The target is a tetratricopeptide repeat protein from Pseudomonadota.

Target sequence: MRQVLEKLLQDGKDDALLRFTLGSICLQEADLETALAHVERAIAFDPDYSAAWKLRGAILHKLARFEEAIQVWREGRAVAERKGDLQAAKEIGVFLKRLERQCIAANRND

Starting antibody Fv, with heavy (HC) and light (LC) chains each numbered sequentially: VH: QVQLQQPGAEVVKPGASVRLSCKASGYTFTSYYMNWVKQRPGQGLEWIGNIDPGNGYINHNEKFKSKATLTADTSSSTAYMQLSSLTSDDSAVYYCARSGRGLSLFKYWGQGTTLTVSS VL: DVQMTQSPASLSVSVGETVTITCRASENIYNALAWYQQKQGKSPQLLVYAASYLAAGVPSRFSGSGSGTQYSLKINSLQSEDFGSYYCQHDFKYPYTFGSGTKLEIK

Folding the sequences together gives this model.
Amino acid sequence: MRQVLEKLLQDGKDDALLRFTLGSICLQEADLETALAHVERAIAFDPDYSAAWKLRGAILHKLARFEEAIQVWREGRAVAERKGDLQAAKEIGVFLKRLERQCIAANRND
Amino acid sequence: QVQLQQPGAEVVKPGASVRLSCKASGYTFTSYYMNWVKQRPGQGLEWIGNIDPGNGYINHNEKFKSKATLTADTSSSTAYMQLSSLTSDDSAVYYCARSGRGLSLFKYWGQGTTLTVSS
Amino acid sequence: DVQMTQSPASLSVSVGETVTITCRASENIYNALAWYQQKQGKSPQLLVYAASYLAAGVPSRFSGSGSGTQYSLKINSLQSEDFGSYYCQHDFKYPYTFGSGTKLEIK
């Protein structure tokens, strides 16, 4: 799957959906820095792409870049709310709340 | 024990540059953002920006983007802020403050450096 | 930018009284709010983070509350060591901003 999509990219079929899909696959393969680069390109093509914002935060979370993950998910929730994507807003909100609680607990013990 | 060490005072001439230091100890320097905060007499606190010492990522308050340059030296666990083209408006106390884990709550502060730009 | 409007600017009160300091954010900051105390000539000290969580070592007479755009710091049974300046700060998005401060003076 990844090789097929990379060939489409090489052939000039670059768009938000292709980049998001490559980002998802790279994350599944634990190629975290490549996953992040693809998802950032997806958002550059379509800043209203709620699923790409959700994915970007998930990759940053797996990289343990927690402040960035929180900031990205806050923006992603705002994007989803503005376009009326209630499902995406709810999903991002759950991930955000969970990470914020983890950070709150970590800071109590610091 | 977490400590942030800053020089107490700096005196500089208008138009010059100065590099303020913040030496961290008692924690893993690369695991937390370092923030810089300005306080002028009779005015409140202004966030200047921060740096992630682990990867060099910097965020600026746009107001200070051309004034302040943030760097970090991981080998000495020291954060730096260079202030350029100094004027009397730059006379203030400058604090470094460490972010919390994942949140920018400022639990640990340096004692502050009092910068005086003499005319 | 998120603007923080803090009130009152100053307060003159007696030991033992209860005080409330407020901050209003220009937009919803989703509890991303901290409170600091600054004594004369000293650096600020964290009291409360995430709107309502008390920092380690802070006396229980301090409490934070609020949501959305409106937040408060409450000091029950004020002690003589509580005078100084108080600031709110949001960490919702860049740039981070502080309230203008509240100077708490003992009557």

All structures and binding outcomes here come from a structure prediction model, and none has been measured experimentally.

## Trial 1: HC Leu105Arg

HC Leu105 rests against target Asn107. What happens when a long, charged arginine takes its place?

Result: The variant scores far below the starting design, and the model cannot place it reliably. The site may lack room for arginine or tolerate its charge poorly.

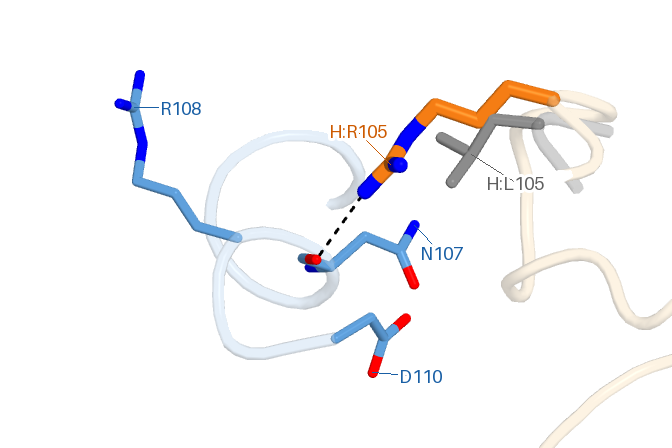
HC Leu105Arg, with the old side chain in gray, the new one in orange, and target Asn107, Arg108 and Asp110 in blue. Dashes in these pictures mark polar contacts in a single prediction; the text counts only contacts that most of the models share.

## Trial 2: LC Tyr96Trp

LC Tyr96 hydrogen-bonds to target Glu67. How does a larger aromatic residue, tryptophan, fare here?

Result: The change is predicted to diminish binding sharply, and no dependable pose emerges. Tryptophan lacks the hydroxyl, and its ring NH may be badly placed to reach the carboxylate.

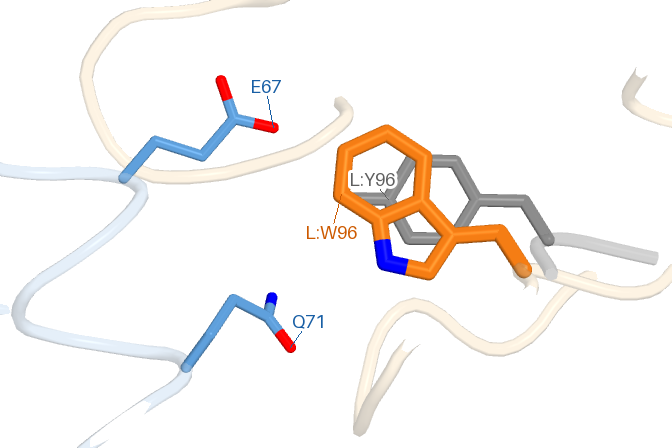
LC Tyr96Trp with target Glu67 and Gln71.

## Trial 3: HC Ser104Arg and LC Phe92Trp

HC Ser104 hydrogen-bonds to target Glu67. LC Phe92 lies against target Arg74 and makes backbone hydrogen bonds to it and Gln71. What if both side chains grow?

Result: The pair ranks far worse than the starting design, with no trustworthy pose. Crowding is plausible, but neither change can be singled out.

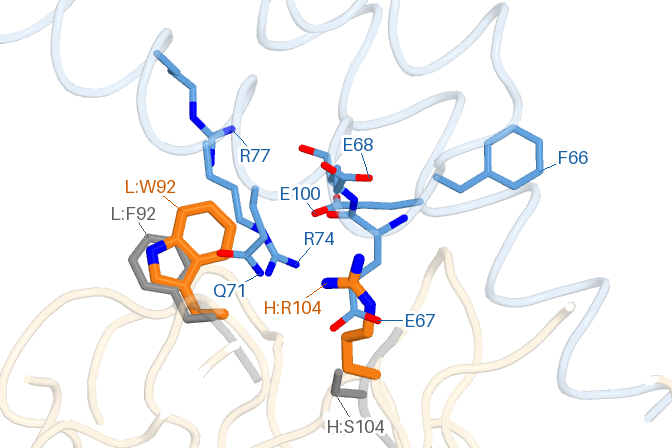
HC Ser104Arg and LC Phe92Trp overlaid on the earlier pose, with target residues including Glu67, Gln71 and Arg74.

## Trial 4: HC Ser99Arg and LC Ala32Glu

HC Ser99 only grazes target Glu67, as LC Ala32 does target Arg74. What comes of offering each target residue an opposite charge?

Result: The variant comes out far behind the starting design in the prediction, and its placement is uncertain. Complementary charges still need room, which these small residues' sites may not provide.

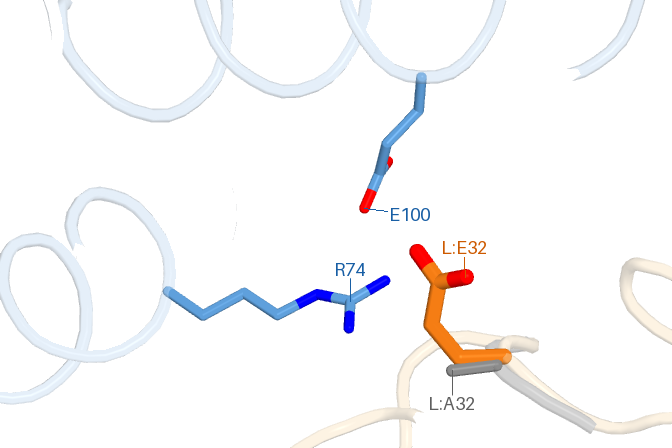
LC Ala32Glu overlaid on the earlier pose, with target Arg74 and Glu100.

## Trial 5: HC Leu105Ile

Isoleucine is as hydrophobic as leucine but branches nearer the backbone. Does that matter where HC Leu105 meets target Asn107?

Result: The variant scores about level with the starting design, which remains the current lead. HC Ile105 only brushes Asn107, and LC Tyr94 loses its hydrogen bond to target Glu67. Close packing at HC 105 seems dispensable.

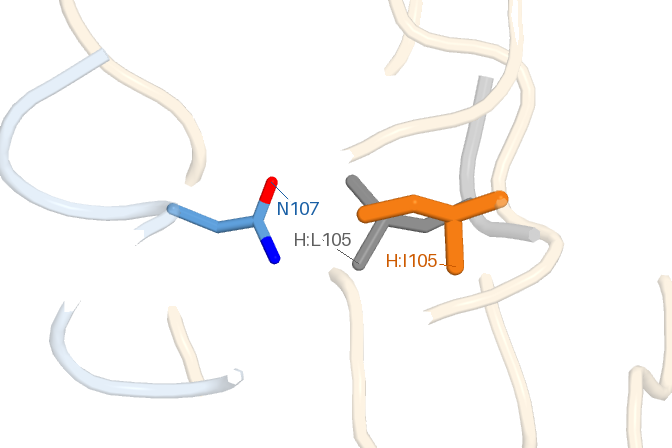
HC Leu105Ile with target Asn107.

## Trial 6: HC Arg101Val and LC Tyr96Gln

HC Arg101 lies across target Phe66 and Ala106 and makes a backbone hydrogen bond to Asn107, while LC Tyr96 bonds to target Glu67. How do smaller replacements compare?

Result: They rank far worse than the current lead and yield no reliable pose. Valine may be too short to span that surface, and glutamine may not reach Glu67.

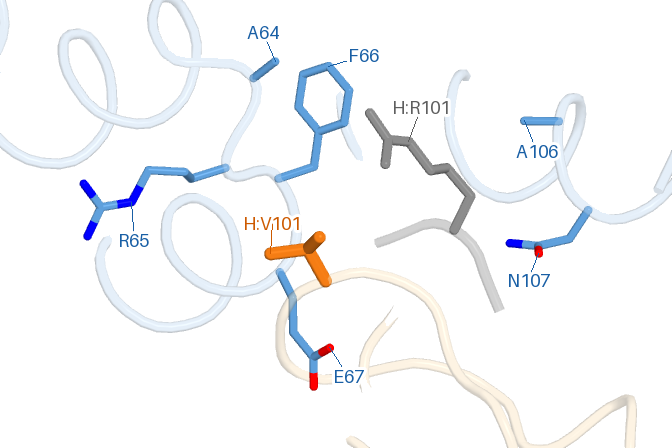
HC Arg101Val overlaid on the earlier pose, with target residues including Phe66, Ala106 and Asn107.

## Trial 7: LC Phe92Tyr

LC Phe92 sits against target Arg74, with backbone hydrogen bonds to it and Gln71. What does adding a hydroxyl to its ring do?

Result: The change is predicted to boost binding greatly, and this variant becomes the current lead. LC Tyr92 keeps the same contacts, while LC Tyr94 now nestles against Gln71. A more polar ring may suit this charged surface, but no new hydrogen bond appears, and the contacts do not fully explain so large a gain.

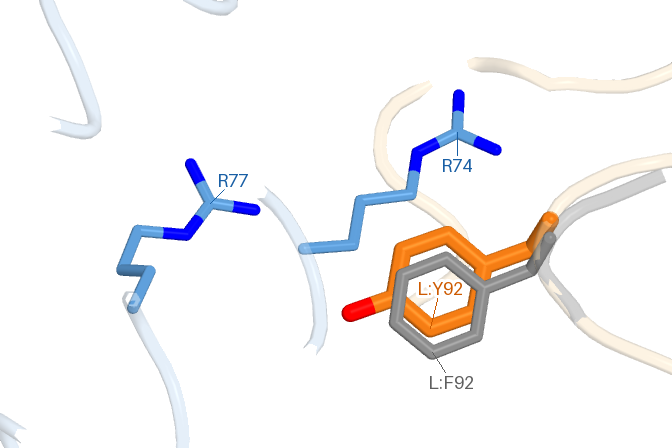
LC Phe92Tyr with target Arg74 and Arg77.

## Trial 8: LC Tyr92Phe and LC Tyr96Asn

LC Tyr92 engages target Gln71 and Arg74, and LC Tyr96 bonds to target Glu67. What if the first reverts to phenylalanine and the second becomes asparagine?

Result: The variant scores far below the current lead and cannot be placed with confidence. The reversion undoes the earlier gain, but the starting design had a defined pose with phenylalanine, so the short asparagine probably does harm too.

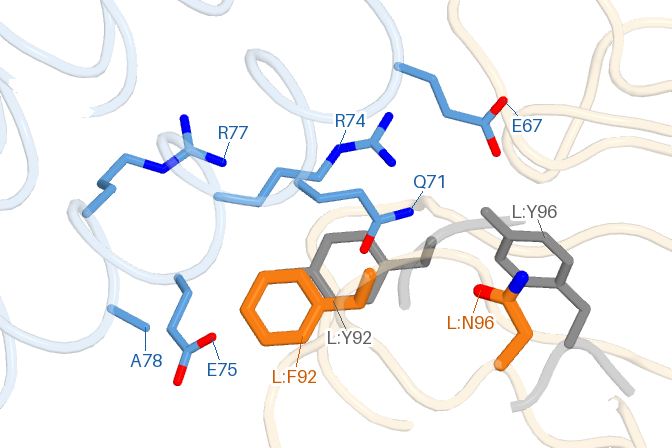
LC Tyr92Phe and LC Tyr96Asn with target residues including Glu67, Gln71 and Arg74.

## Trial 9: HC Asn55His and LC Tyr49Ile

HC Asn55 skims target Arg65 and Glu68. LC Tyr49, a framework residue, contacts target Ile104 and Asn107 and hydrogen-bonds to the backbone of Ile104 and Arg108. What follows from adding one ring and removing another?

Result: Predicted binding is essentially unchanged, and neither change is kept. HC His55 leans on Arg65, LC Ile49 meets Ile104, Asn107 and Arg108, and LC Leu54 gains a backbone hydrogen bond to Arg108. These contacts may offset the tyrosine's lost bonds.

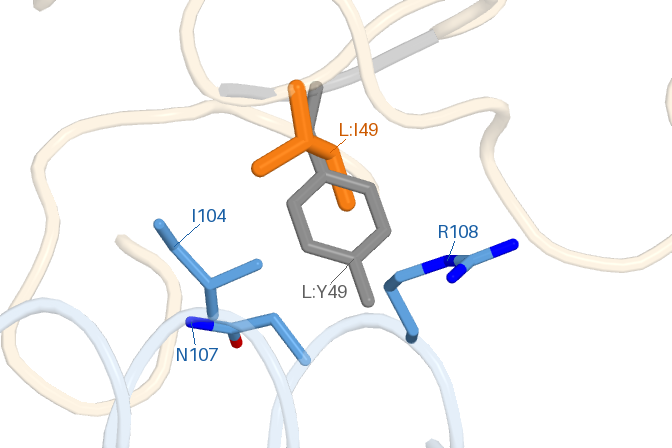
LC Tyr49Ile with target Ile104, Asn107 and Arg108.

## Trial 10: HC Gly102Arg and HC Leu103Glu

HC Gly102 lightly touches target Phe66, Glu67, Ile70 and Cys103, while HC Leu103 presses against target Cys103 and Ile104. How does this patch respond to two charged residues?

Result: The pair comes out far behind the current lead in the prediction, without a credible pose. Burying charges against a largely nonpolar surface is probably costly, and arginine may not fit where glycine does.

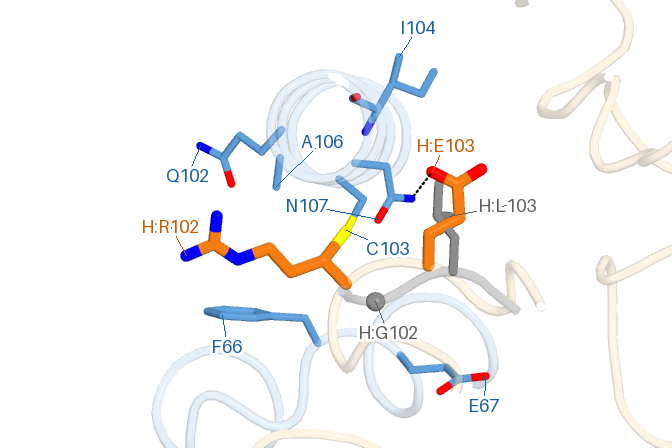
HC Gly102Arg and HC Leu103Glu with target residues including Phe66, Cys103 and Ile104.

## Trial 11: HC Leu103Thr and LC Tyr53Val

HC Leu103 covers target Cys103 and Ile104, and LC Tyr53 covers target Ile104 and Arg108. What is the effect of trimming both?

Result: The variant ranks worse than the current lead. HC Thr103 only grazes target Glu67 and Asn107, LC Val53 retains just Arg108, and LC Tyr49 loses its bond to the Ile104 backbone. A looser hold around Ile104 is the likely cause.

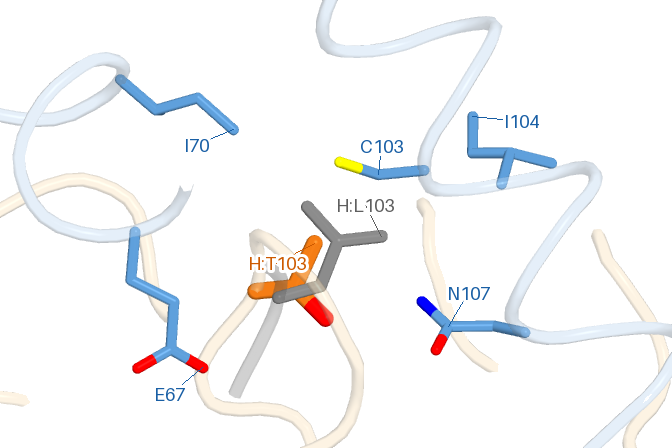
HC Leu103Thr with target Glu67, Ile70, Cys103, Ile104 and Asn107.

## Trial 12: HC Tyr57Asn and LC Ser52Asp

HC Tyr57 rests on target Glu68, while LC Ser52 has no consistent target contact. How do an amide and an acid, respectively, perform here?

Result: The pair scores above the current lead, and both changes carry forward. HC Asn57 hydrogen-bonds to Glu68, and LC Asp52 still finds no steady partner. An amide may suit the carboxylate better than a ring does, though neither change is tested alone.

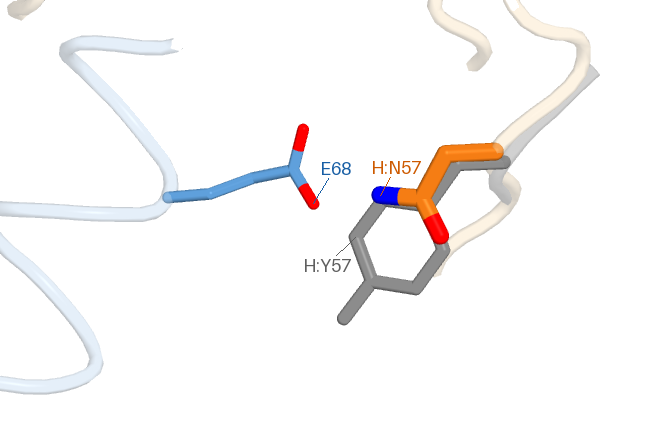
HC Tyr57Asn with target Glu68.

## Trial 13: LC Tyr30Gly and LC Tyr96His

LC Tyr30 lies against target Arg77, and LC Tyr96 bonds to target Glu67. What if one loses its side chain and the other takes a smaller ring?

Result: Together they are predicted to diminish binding greatly. LC Gly30 loses steady contact, and LC His96 scarcely reaches target Glu67 and Gln71. HC Tyr33 and LC Tyr94 gain contacts with Glu67, but HC Ser104 loses its bond there, and HC Arg101 loses its contact with target Ala106 and its bond to Asn107. The disturbance appears to spread into HC CDR3.

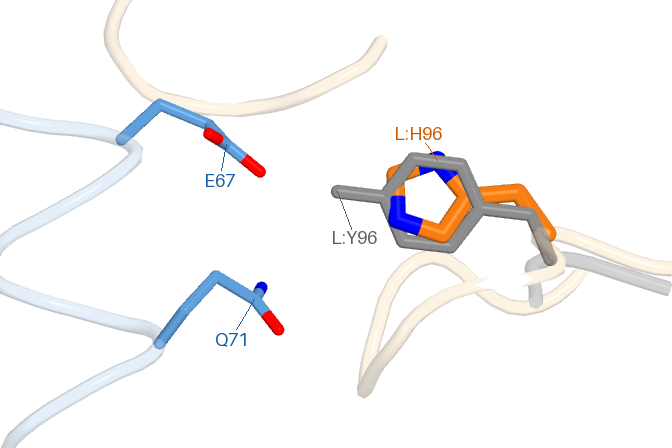
LC Tyr96His with target Glu67 and Gln71.

## Trial 14: HC Tyr108His and LC Tyr92Arg

HC Tyr108 just brushes target Asp110. LC Tyr92 lies on target Arg74, with backbone bonds to it and Gln71. What do histidine and arginine bring?

Result: The variant ranks far worse than the current lead, and its pose is unresolved. Repulsion between LC Arg92 and target Arg74 and Arg77 is plausible, although the histidine may contribute.

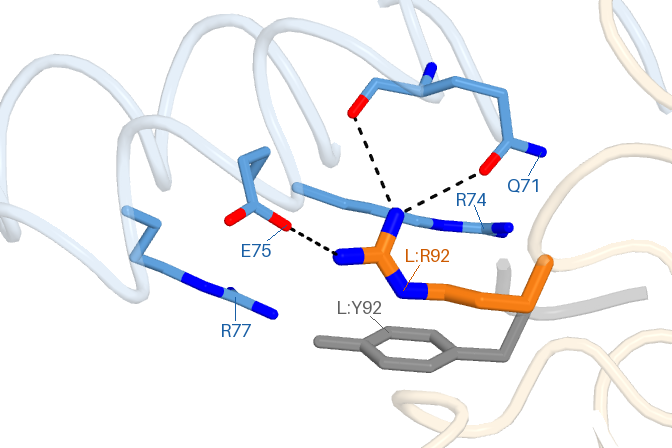
LC Tyr92Arg with target Gln71, Arg74, Glu75 and Arg77.

## Trial 15: HC Tyr32Arg and HC Leu105Asn

HC Tyr32 makes faint contact with target Asp110, and HC Leu105 rests against target Asn107. What happens when both become more polar?

Result: The pair comes out ahead in the prediction and joins the current lead. HC Arg32 forms a salt bridge with Asp110, while HC Asn105 only skims Asn107. The bridge may outweigh packing that already seemed dispensable, but the two effects are not separated.

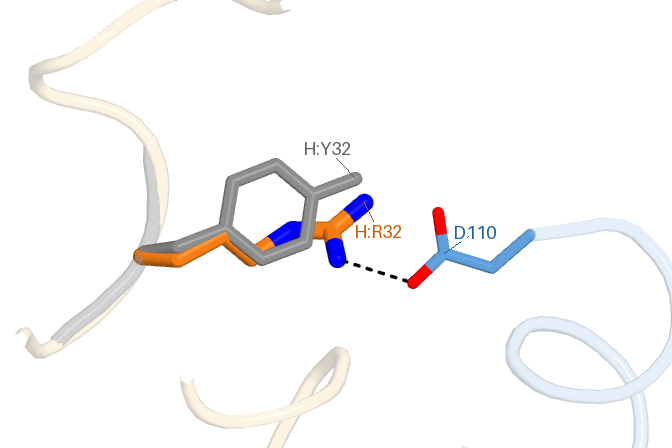
HC Tyr32Arg with target Asp110.

## Trial 16: HC Tyr33Pro and LC Asp91Ser

HC Tyr33 contacts target Glu67 and hydrogen-bonds to Glu68, while LC Asp91 makes a backbone hydrogen bond to target Arg74. How do proline and serine compare?

Result: The variant scores below the current lead. LC Ser91 keeps the backbone bond, but HC Pro33 hardly meets Glu67, and LC Tyr94 loses its bond to that glutamate. Losing the tyrosine may be responsible, as may removing a negative charge near Arg74.

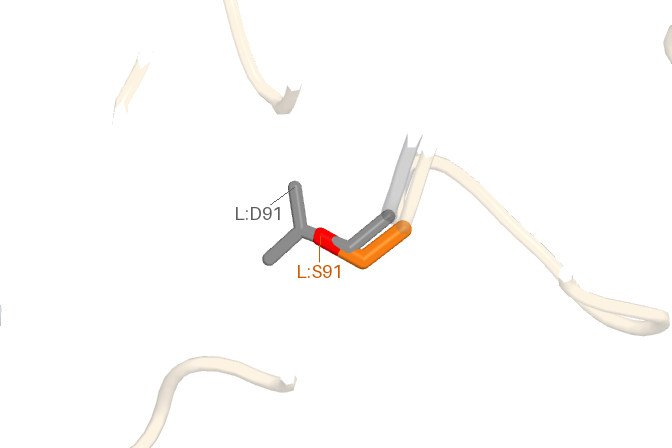
LC Asp91Ser, with no target residue near enough to draw.

## What the target wants

The best design comes from trial 15 and ranks far better than the start. It carries HC Tyr32Arg, Tyr57Asn and Leu105Asn, with LC Ser52Asp and Phe92Tyr.

Final sequence: VH: QVQLQQPGAEVVKPGASVRLSCKASGYTFTSRYMNWVKQRPGQGLEWIGNIDPGNGNINHNEKFKSKATLTADTSSSTAYMQLSSLTSDDSAVYYCARSGRGLSNFKYWGQGTTLTVSS VL: DVQMTQSPASLSVSVGETVTITCRASENIYNALAWYQQKQGKSPQLLVYAADYLAAGVPSRFSGSGSGTQYSLKINSLQSEDFGSYYCQHDYKYPYTFGSGTKLEIK

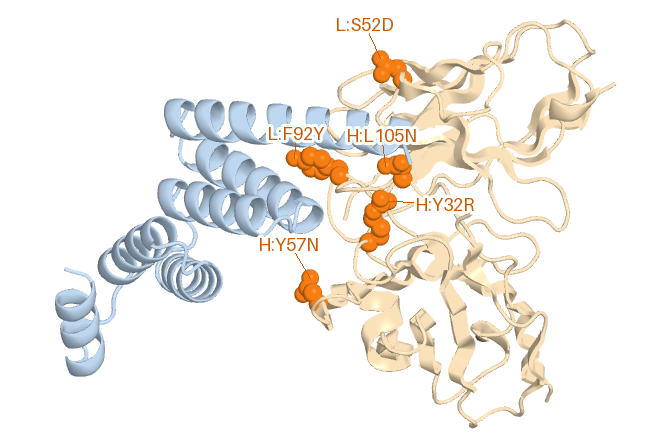
The final complex, with the target in pale blue, the binder in pale orange and the changed side chains as orange spheres.

The predictions favor neutral hydrogen-bond donors around target Glu67 and Glu68: HC Tyr33 and Ser104, and LC Tyr94 and Tyr96. HC Asn57 arrives in a favorable pair, though its bond to Glu68 is not among the final contacts. Beside target Arg74, tyrosine is preferred at LC 92, the only gain traced to a single change.

They also favor substantial nonpolar or aromatic side chains around target Ile104, supplied by HC Leu103 and LC Tyr49 and Tyr53, with the long HC Arg101 spanning target Phe66 and Ala106. Positive residues suit target Asp110, where HC Arg32 and Arg98 form salt bridges and HC Lys107 bonds to the backbone.

The predictions argue against replacing LC Tyr96 or putting arginine at HC 105. Paired changes add more tentative warnings against shrinking or charging HC Leu103, and against arginine at HC 99, 102 or 104 or LC 92.